Mutating a nanobody against the FCP1 homology domain of TIM50

The target is the FCP1 homology domain of the mitochondrial import inner membrane translocase subunit TIM50 from Gibberella zeae.

Target sequence: TFERPYTLCLSLDDLLIHSEWTREHGWRIAKRPGVDYFIRYLSQYYELVLFTTTPYATGEPVMRKLDPFRLILWPLYREATKFEDGEIVKDLSYLNRDLSKVIIIDTKAKHVRNQPDNAIILDPWKGDKDDKNLVNLIPFLEYI

Starting nanobody, numbered sequentially along the chain: EVQLVESGGGLVQAGGSLRLSCVASGITVSKVFLAWYRQPPGNERDWVATIWRKIIAYADSVKGRFTVSRDNAKNTLYLQMNSLEPEDTATYYCWDLTHNIWGQGTLVTVSS

Backbone model:
Amino acid sequence: TFERPYTLCLSLDDLLIHSEWTREHGWRIAKRPGVDYFIRYLSQYYELVLFTTTPYATGEPVMRKLDPFRLILWPLYREATKFEDGEIVKDLSYLNRDLSKVIIIDTKAKHVRNQPDNAIILDPWKGDKDDKNLVNLIPFLEYI
Amino acid sequence: EVQLVESGGGLVQAGGSLRLSCVASGITVSKVFLAWYRQPPGNERDWVATIWRKIIAYADSVKGRFTVSRDNAKNTLYLQMNSLEPEDTATYYCWDLTHNIWGQGTLVTVSS
């Protein structure tokens, strides 16, 4: 049996993409360098889950363009988040997975506060085209 | 202001040992994803080892010879390198993935 023992949850905004306003084209979405390779390569080792605070209506069209082959098989948008004490929470217990085998990569620790030990937190990506942060993370994720 | 400062590099004979230090400021080393990378002369940076929470991971090329550790009281990440080989010659960098901050690097030269 081909198994995926770990679940890797990914945020969307300022992790995989960055939205930019341009005078010429209006709102444009920039892909983080290496994101296509990151998704494709890690889909071989992980169950990939999108867990974003972006609403479904906004995020689904973005994901159709970003992940056209649907390698991120389980997309969770804002509608799947909880609201606790005035804050959005991405509660990993919703996944019904062994949490010892779940990792979430996010830019806001407050959103993952119910399971902070499962979170790799990155500063938001603001469109730096020389960024190698996703690619540099792959060897560790492959080791797991 | 986040800063990482590596030290401990130098010239060593093959088979020897060195201990590298990465002193952090502006972060708490126990709360962030920290890694060691190295860049051999004329090559790209290669992953060496990572420490994150309870997980410690090593590249196959250094497993069994290198040990990563943290000293929370000194806010310092260490890389103990034993049984050094000429192929270990590189500039070694520590990396804070959370803030995407690299140190300046410390050069390790292993002579045969």

All structures and mutation effects described here come from computational prediction, and none has been measured.

Round 1 makes I56M in the nanobody's CDR2, and it is predicted to be beneficial. Isoleucine only grazes target Y143, and the more flexible, unbranched methionine does the same, so the contacts don't explain the gain. M56 goes into the working design, the best sequence so far and the basis for the next comparison.

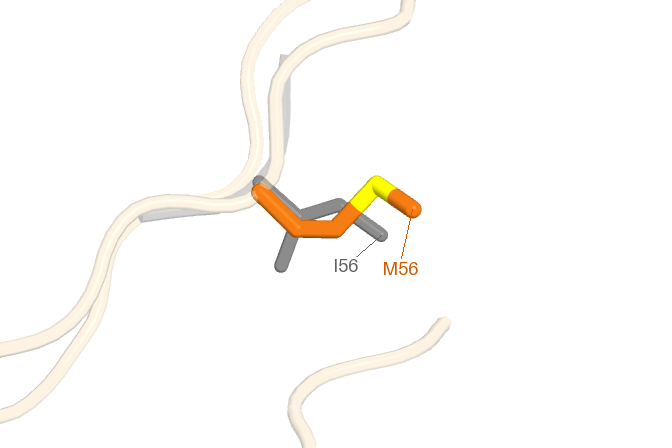
Close-up of I56M, with the old side chain gray and the new one orange; target residues are blue in close-ups, but none is near enough to be drawn here. These views use one predicted model apiece and draw its polar contacts as dashes; the text follows the consensus of the predictions, so the two can differ.

Round 2 tries A57G/Y58S, also in CDR2, and the pair is predicted to stabilize the complex. A57 rests against target F140 and Y143, whereas glycine only brushes Y143. Position 58 has marginal contact with that tyrosine before and after. Nanobody W52 also regains a contact with target I103 seen in the starting model. Smaller side chains may let the loop settle better, but neither mutation can be credited alone. Both are kept.

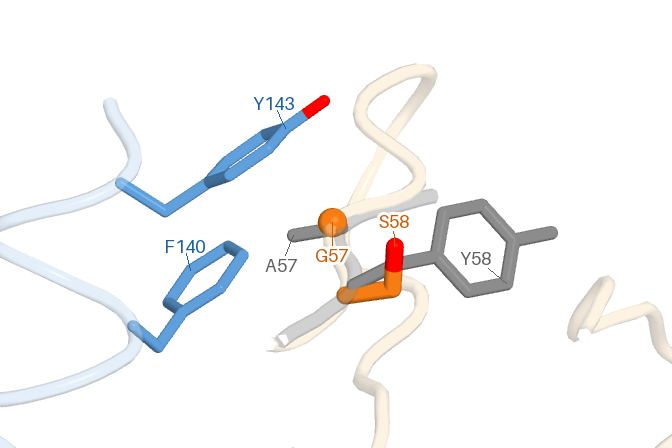
A57G/Y58S, shown with target F140 and Y143.

In round 3, G57L/T98I is predicted to be severely damaging. In the working design, T98 in CDR3 lies against target I121 and hydrogen bonds to its backbone, while its own main chain bonds to that of target D123. Isoleucine has no hydroxyl to offer, and leucine adds bulk at 57. The mutant cannot be placed reliably on the target, so there are no new contacts to read, and this round can't divide the blame. Neither mutation is kept.

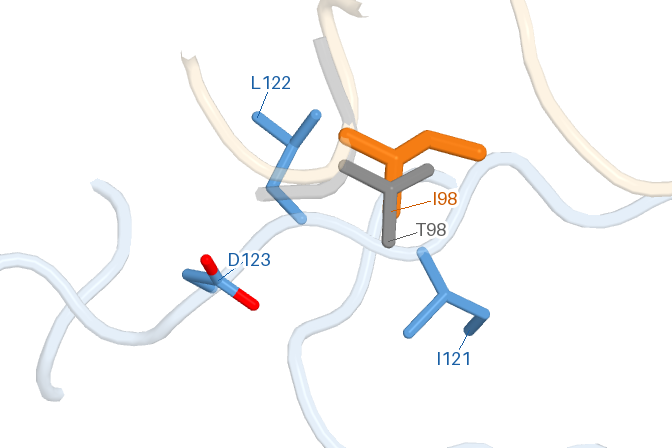
T98I, shown with target I121, L122 and D123.

Round 4 tests T98Y, which is predicted to be deleterious. Tyrosine lies along target I121, L122 and D123, but the hydrogen bonds to the I121 and D123 backbone are gone. Exposed backbone needs a precisely placed polar partner, and a short threonine probably serves better than a ring that holds its hydroxyl much farther out. T98 stays.

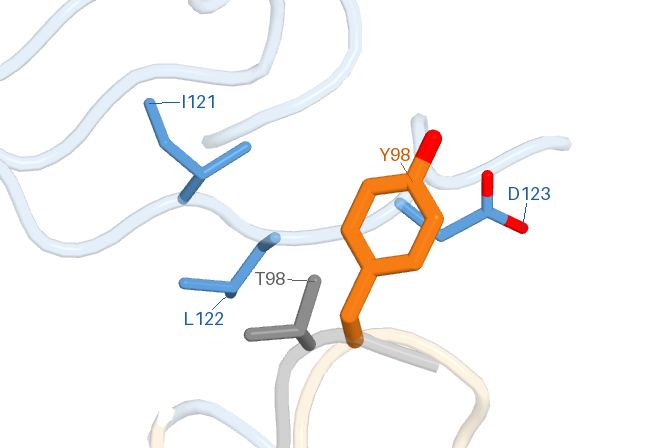
T98Y beside target I121, L122 and D123.

Round 5 brings I55R in CDR2, and the prediction is a strongly destabilized complex. Isoleucine sits against target F140, Y143 and I144, a largely hydrophobic surface. With arginine, no dependable binding arrangement emerges. A long, charged side chain is plausibly a poor match for that patch, and the working design retains I55.

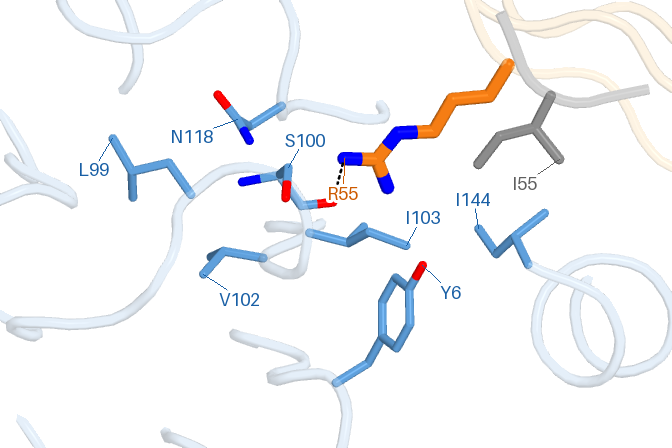
I55R, with target residues including V102, I103, N118 and I144.

L97N, in CDR3, is round 6 and is predicted to be damaging. Leucine contacts target L122, N133 and L137. Asparagine still reaches L137 and makes a backbone hydrogen bond to N133, but loses L122. The likely cost is placing a polar amide beside the target's leucines, where it would give up water for little return. The mutation is dropped.

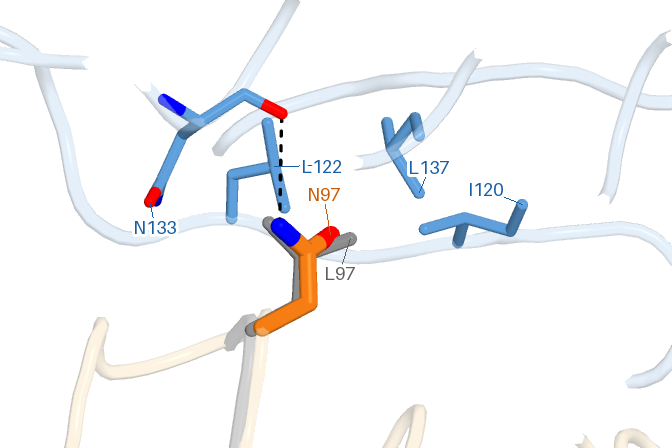
L97N among target I120, L122, N133 and L137.

Round 7 puts L97Y at the same position, and this is predicted to be highly deleterious. Although larger than leucine, tyrosine keeps only the contact with target L137, losing L122 and N133. That suggests a rigid ring fits this space badly. The working design is unchanged.

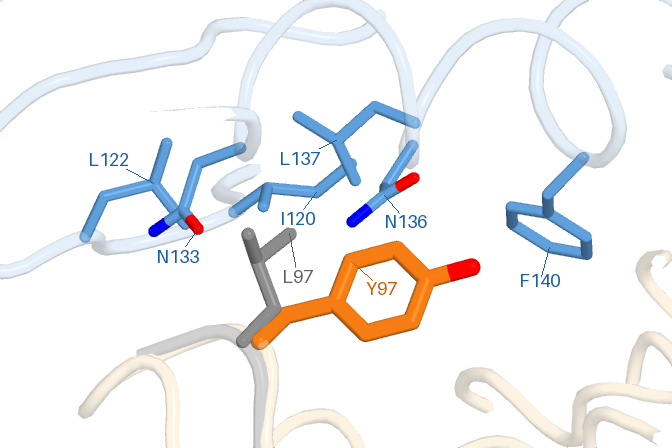
L97Y with target I120, L122, N133, N136, L137 and F140.

For round 8 the mutation is G57D, predicted to destabilize the complex greatly. Glycine makes only glancing contact with target Y143, and the aspartate variant yields no trustworthy model of the complex. Added volume or a negative charge near the target's aromatic rings could be responsible. G57 remains.

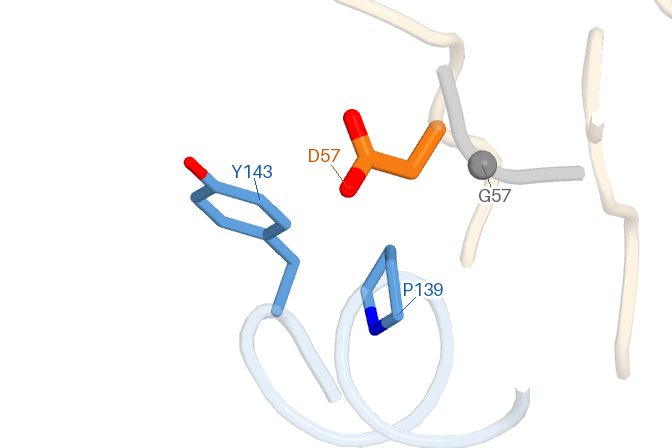
G57D near target P139 and Y143.

Round 9 moves to CDR1 with F33Y, which is predicted to be neutral. Both rings lie against target I120, L137 and F140, so the extra hydroxyl seems to be accommodated without disturbing the packing. Elsewhere, nanobody N100 trades a packing contact with target N133 for a hydrogen bond. With no clear gain, the working design keeps F33.

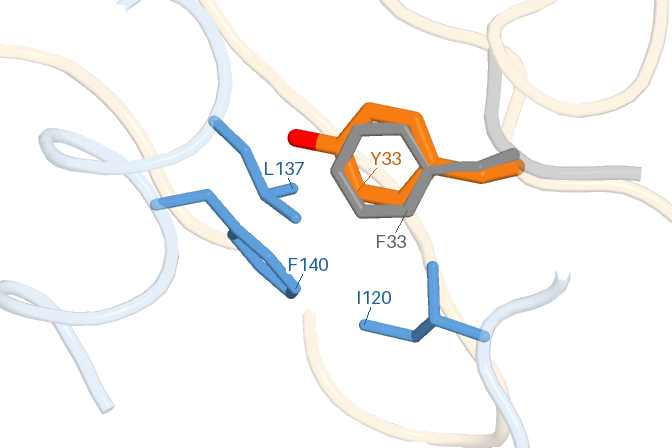
F33Y against target I120, L137 and F140.

Round 10 tests L97G, and it is predicted to be advantageous. Glycine gives up leucine's packing against target L122, N133 and L137, and makes just a backbone hydrogen bond to N133. Meanwhile nanobody W95 gains contact with target L137, and nanobody I55 loses target I144.

One reading is that removing the side chain gives CDR3 the room or flexibility to bring W95 closer. That would fit the earlier variants, since asparagine leaves a polar group beside hydrophobic residues and tyrosine adds crowding. The backbone hydrogen bond is unlikely to be the whole story, because asparagine makes it too. G97 joins the working design.

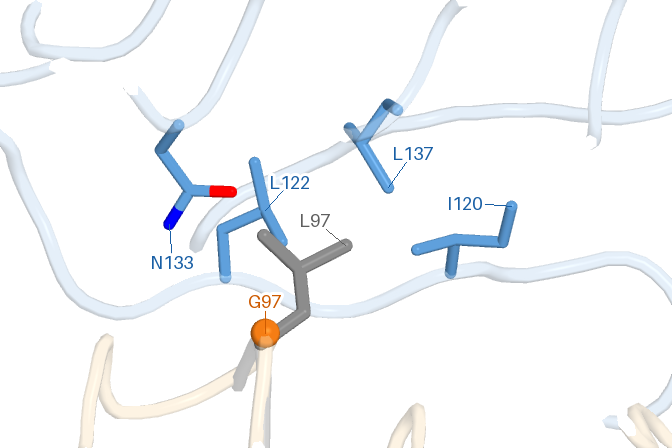
L97G, shown with target I120, L122, N133 and L137.

In round 11, W52K in CDR2 is predicted to be very damaging. Tryptophan spreads across target I103, N118, I120 and F140. Lysine holds no consistent contact with the target, and the nanobody docks differently. The broad indole probably anchors the binding orientation by bridging strand and helix residues, which a slim, charged chain cannot do. W52 is retained.

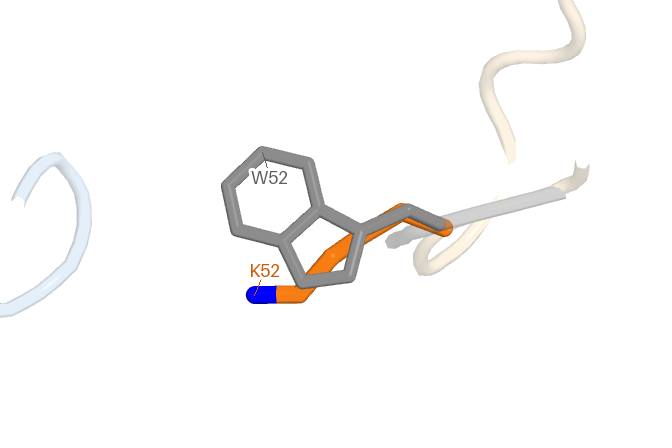
W52K, with the old nanobody overlaid on the new pose and no target residue near enough to be drawn.

Round 12 combines CDR2 and CDR3 mutations in I55L/H99Q, and the result is predicted to be deleterious. I55 rests on target F140, while leucine only skims F140 and I144. At 99, histidine and glutamine both contact target D123. The looser packing at 55 is the more visible change, but neither mutation is tested alone, so the cause remains open. Both are discarded.

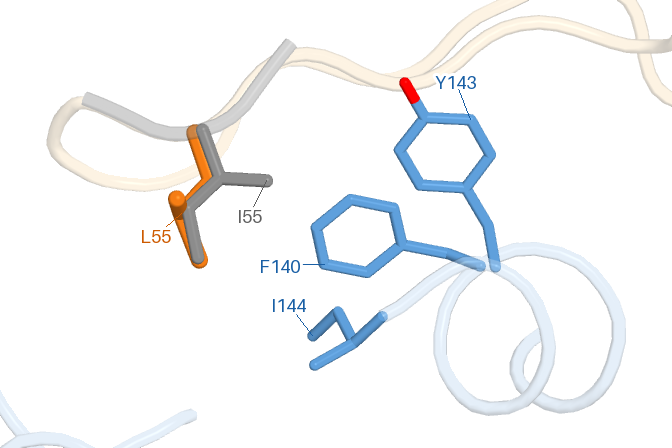
I55L beside target F140, Y143 and I144.

Round 13 makes F33Q, which is predicted to destabilize the complex sharply. Phenylalanine's packing against target I120, L137 and F140 dwindles to faint contact with glutamine, and nanobody W95 loses target L137 as well. Since tyrosine is predicted to be tolerated here, the important feature appears to be a flat aromatic face covering the hydrophobic patch. F33 stays.

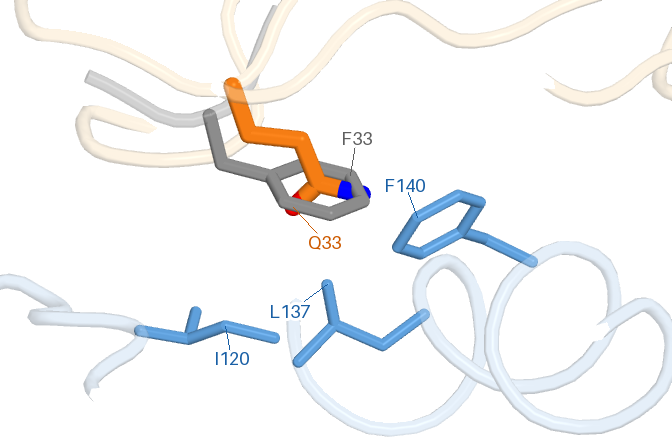
F33Q with target I120, L137 and F140.

G97W, in round 14, is predicted to be strongly deleterious. Tryptophan contacts target I120, L122 and L137, keeps the backbone hydrogen bond to N133 and adds another bond to that residue. CDR2 contacts shift too: nanobody W52 gains target I144 and loses N118, while nanobody I55 gains target Y143.

These richer contacts don't explain the loss by themselves. The changes in another loop hint that fitting a large ring displaces the nanobody, in line with tyrosine's poor showing at 97. More contact at one residue need not improve the whole interface, and G97 is kept.

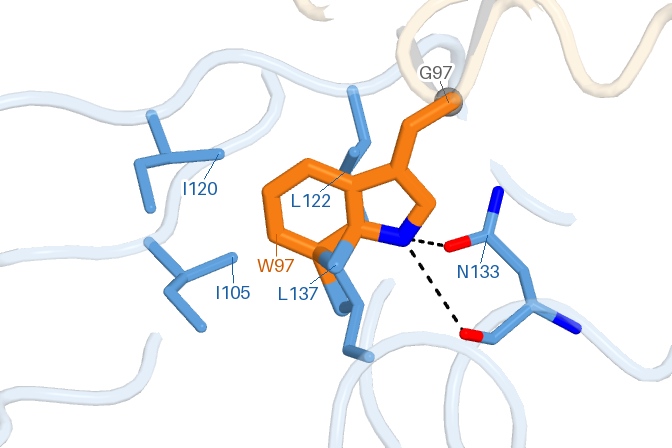
G97W among target I105, I120, L122, N133 and L137.

Round 15 tries G57L alone, and it is predicted to be severely damaging. Glycine lightly touches target F140 and Y143, whereas leucine presses against both and reaches I144. Nanobody I55 also gains target I144, but framework W47 loses target F140, and nanobody M56 loses a backbone hydrogen bond it now makes to target Y143. Leucine may act as a wedge that lifts its neighbors away. With aspartate also faring badly, bulk looks like the shared problem, and G57L may have been enough to cause the loss in round 3. It is not carried forward.

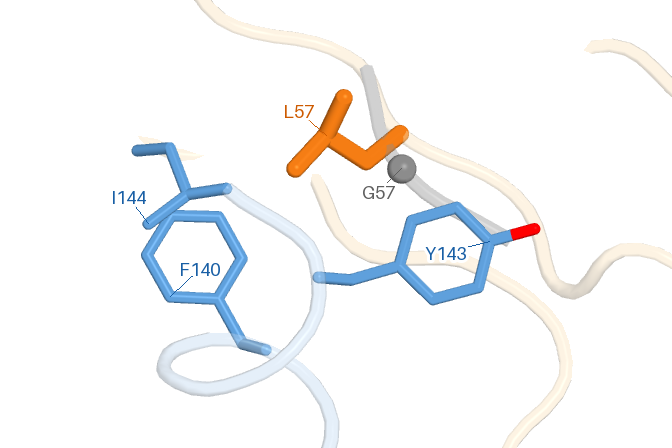
G57L against target F140, Y143 and I144.

The best design overall carries I56M/A57G/Y58S/L97G. It is predicted to form a much more favorable complex than the starting nanobody, and its interface is modelled with confidence.

Final sequence: EVQLVESGGGLVQAGGSLRLSCVASGITVSKVFLAWYRQPPGNERDWVATIWRKIMGSADSVKGRFTVSRDNAKNTLYLQMNSLEPEDTATYYCWDGTHNIWGQGTLVTVSS

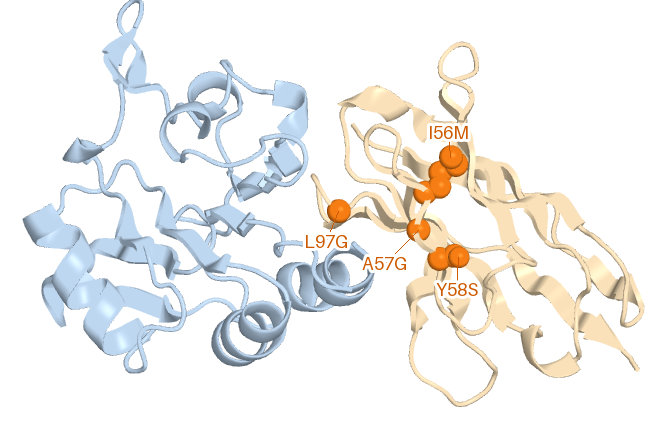
The whole final complex, with the target pale blue, the nanobody pale orange and the side chains that differ from the start as orange spheres.

For this target, the predictions favor a binder that covers the hydrophobic surface around target I120, L137, F140 and Y143 with well-placed aromatic and aliphatic groups. On the nanobody, that means phenylalanine or tyrosine at 33, tryptophan at 52 and isoleucine at 55. Nanobody W47, T50 and W95 add packing, and Y37 and R53 hydrogen bond to the backbone of target N136 and D117 respectively, though none of these is tested by mutation. Along the backbone of target I121 and D123, the predictions favor a small hydrogen-bonding threonine at nanobody position 98.

At nanobody positions 57 and 97 they favor glycine, apparently because it lets neighboring residues sit close, with M56 and S58 accompanying G57 in the best design. The changes to avoid are charged side chains at 52 and 55, loss of the ring at 33, leucine or aspartate at 57, an amide or large ring at 97, and a bulky replacement for T98.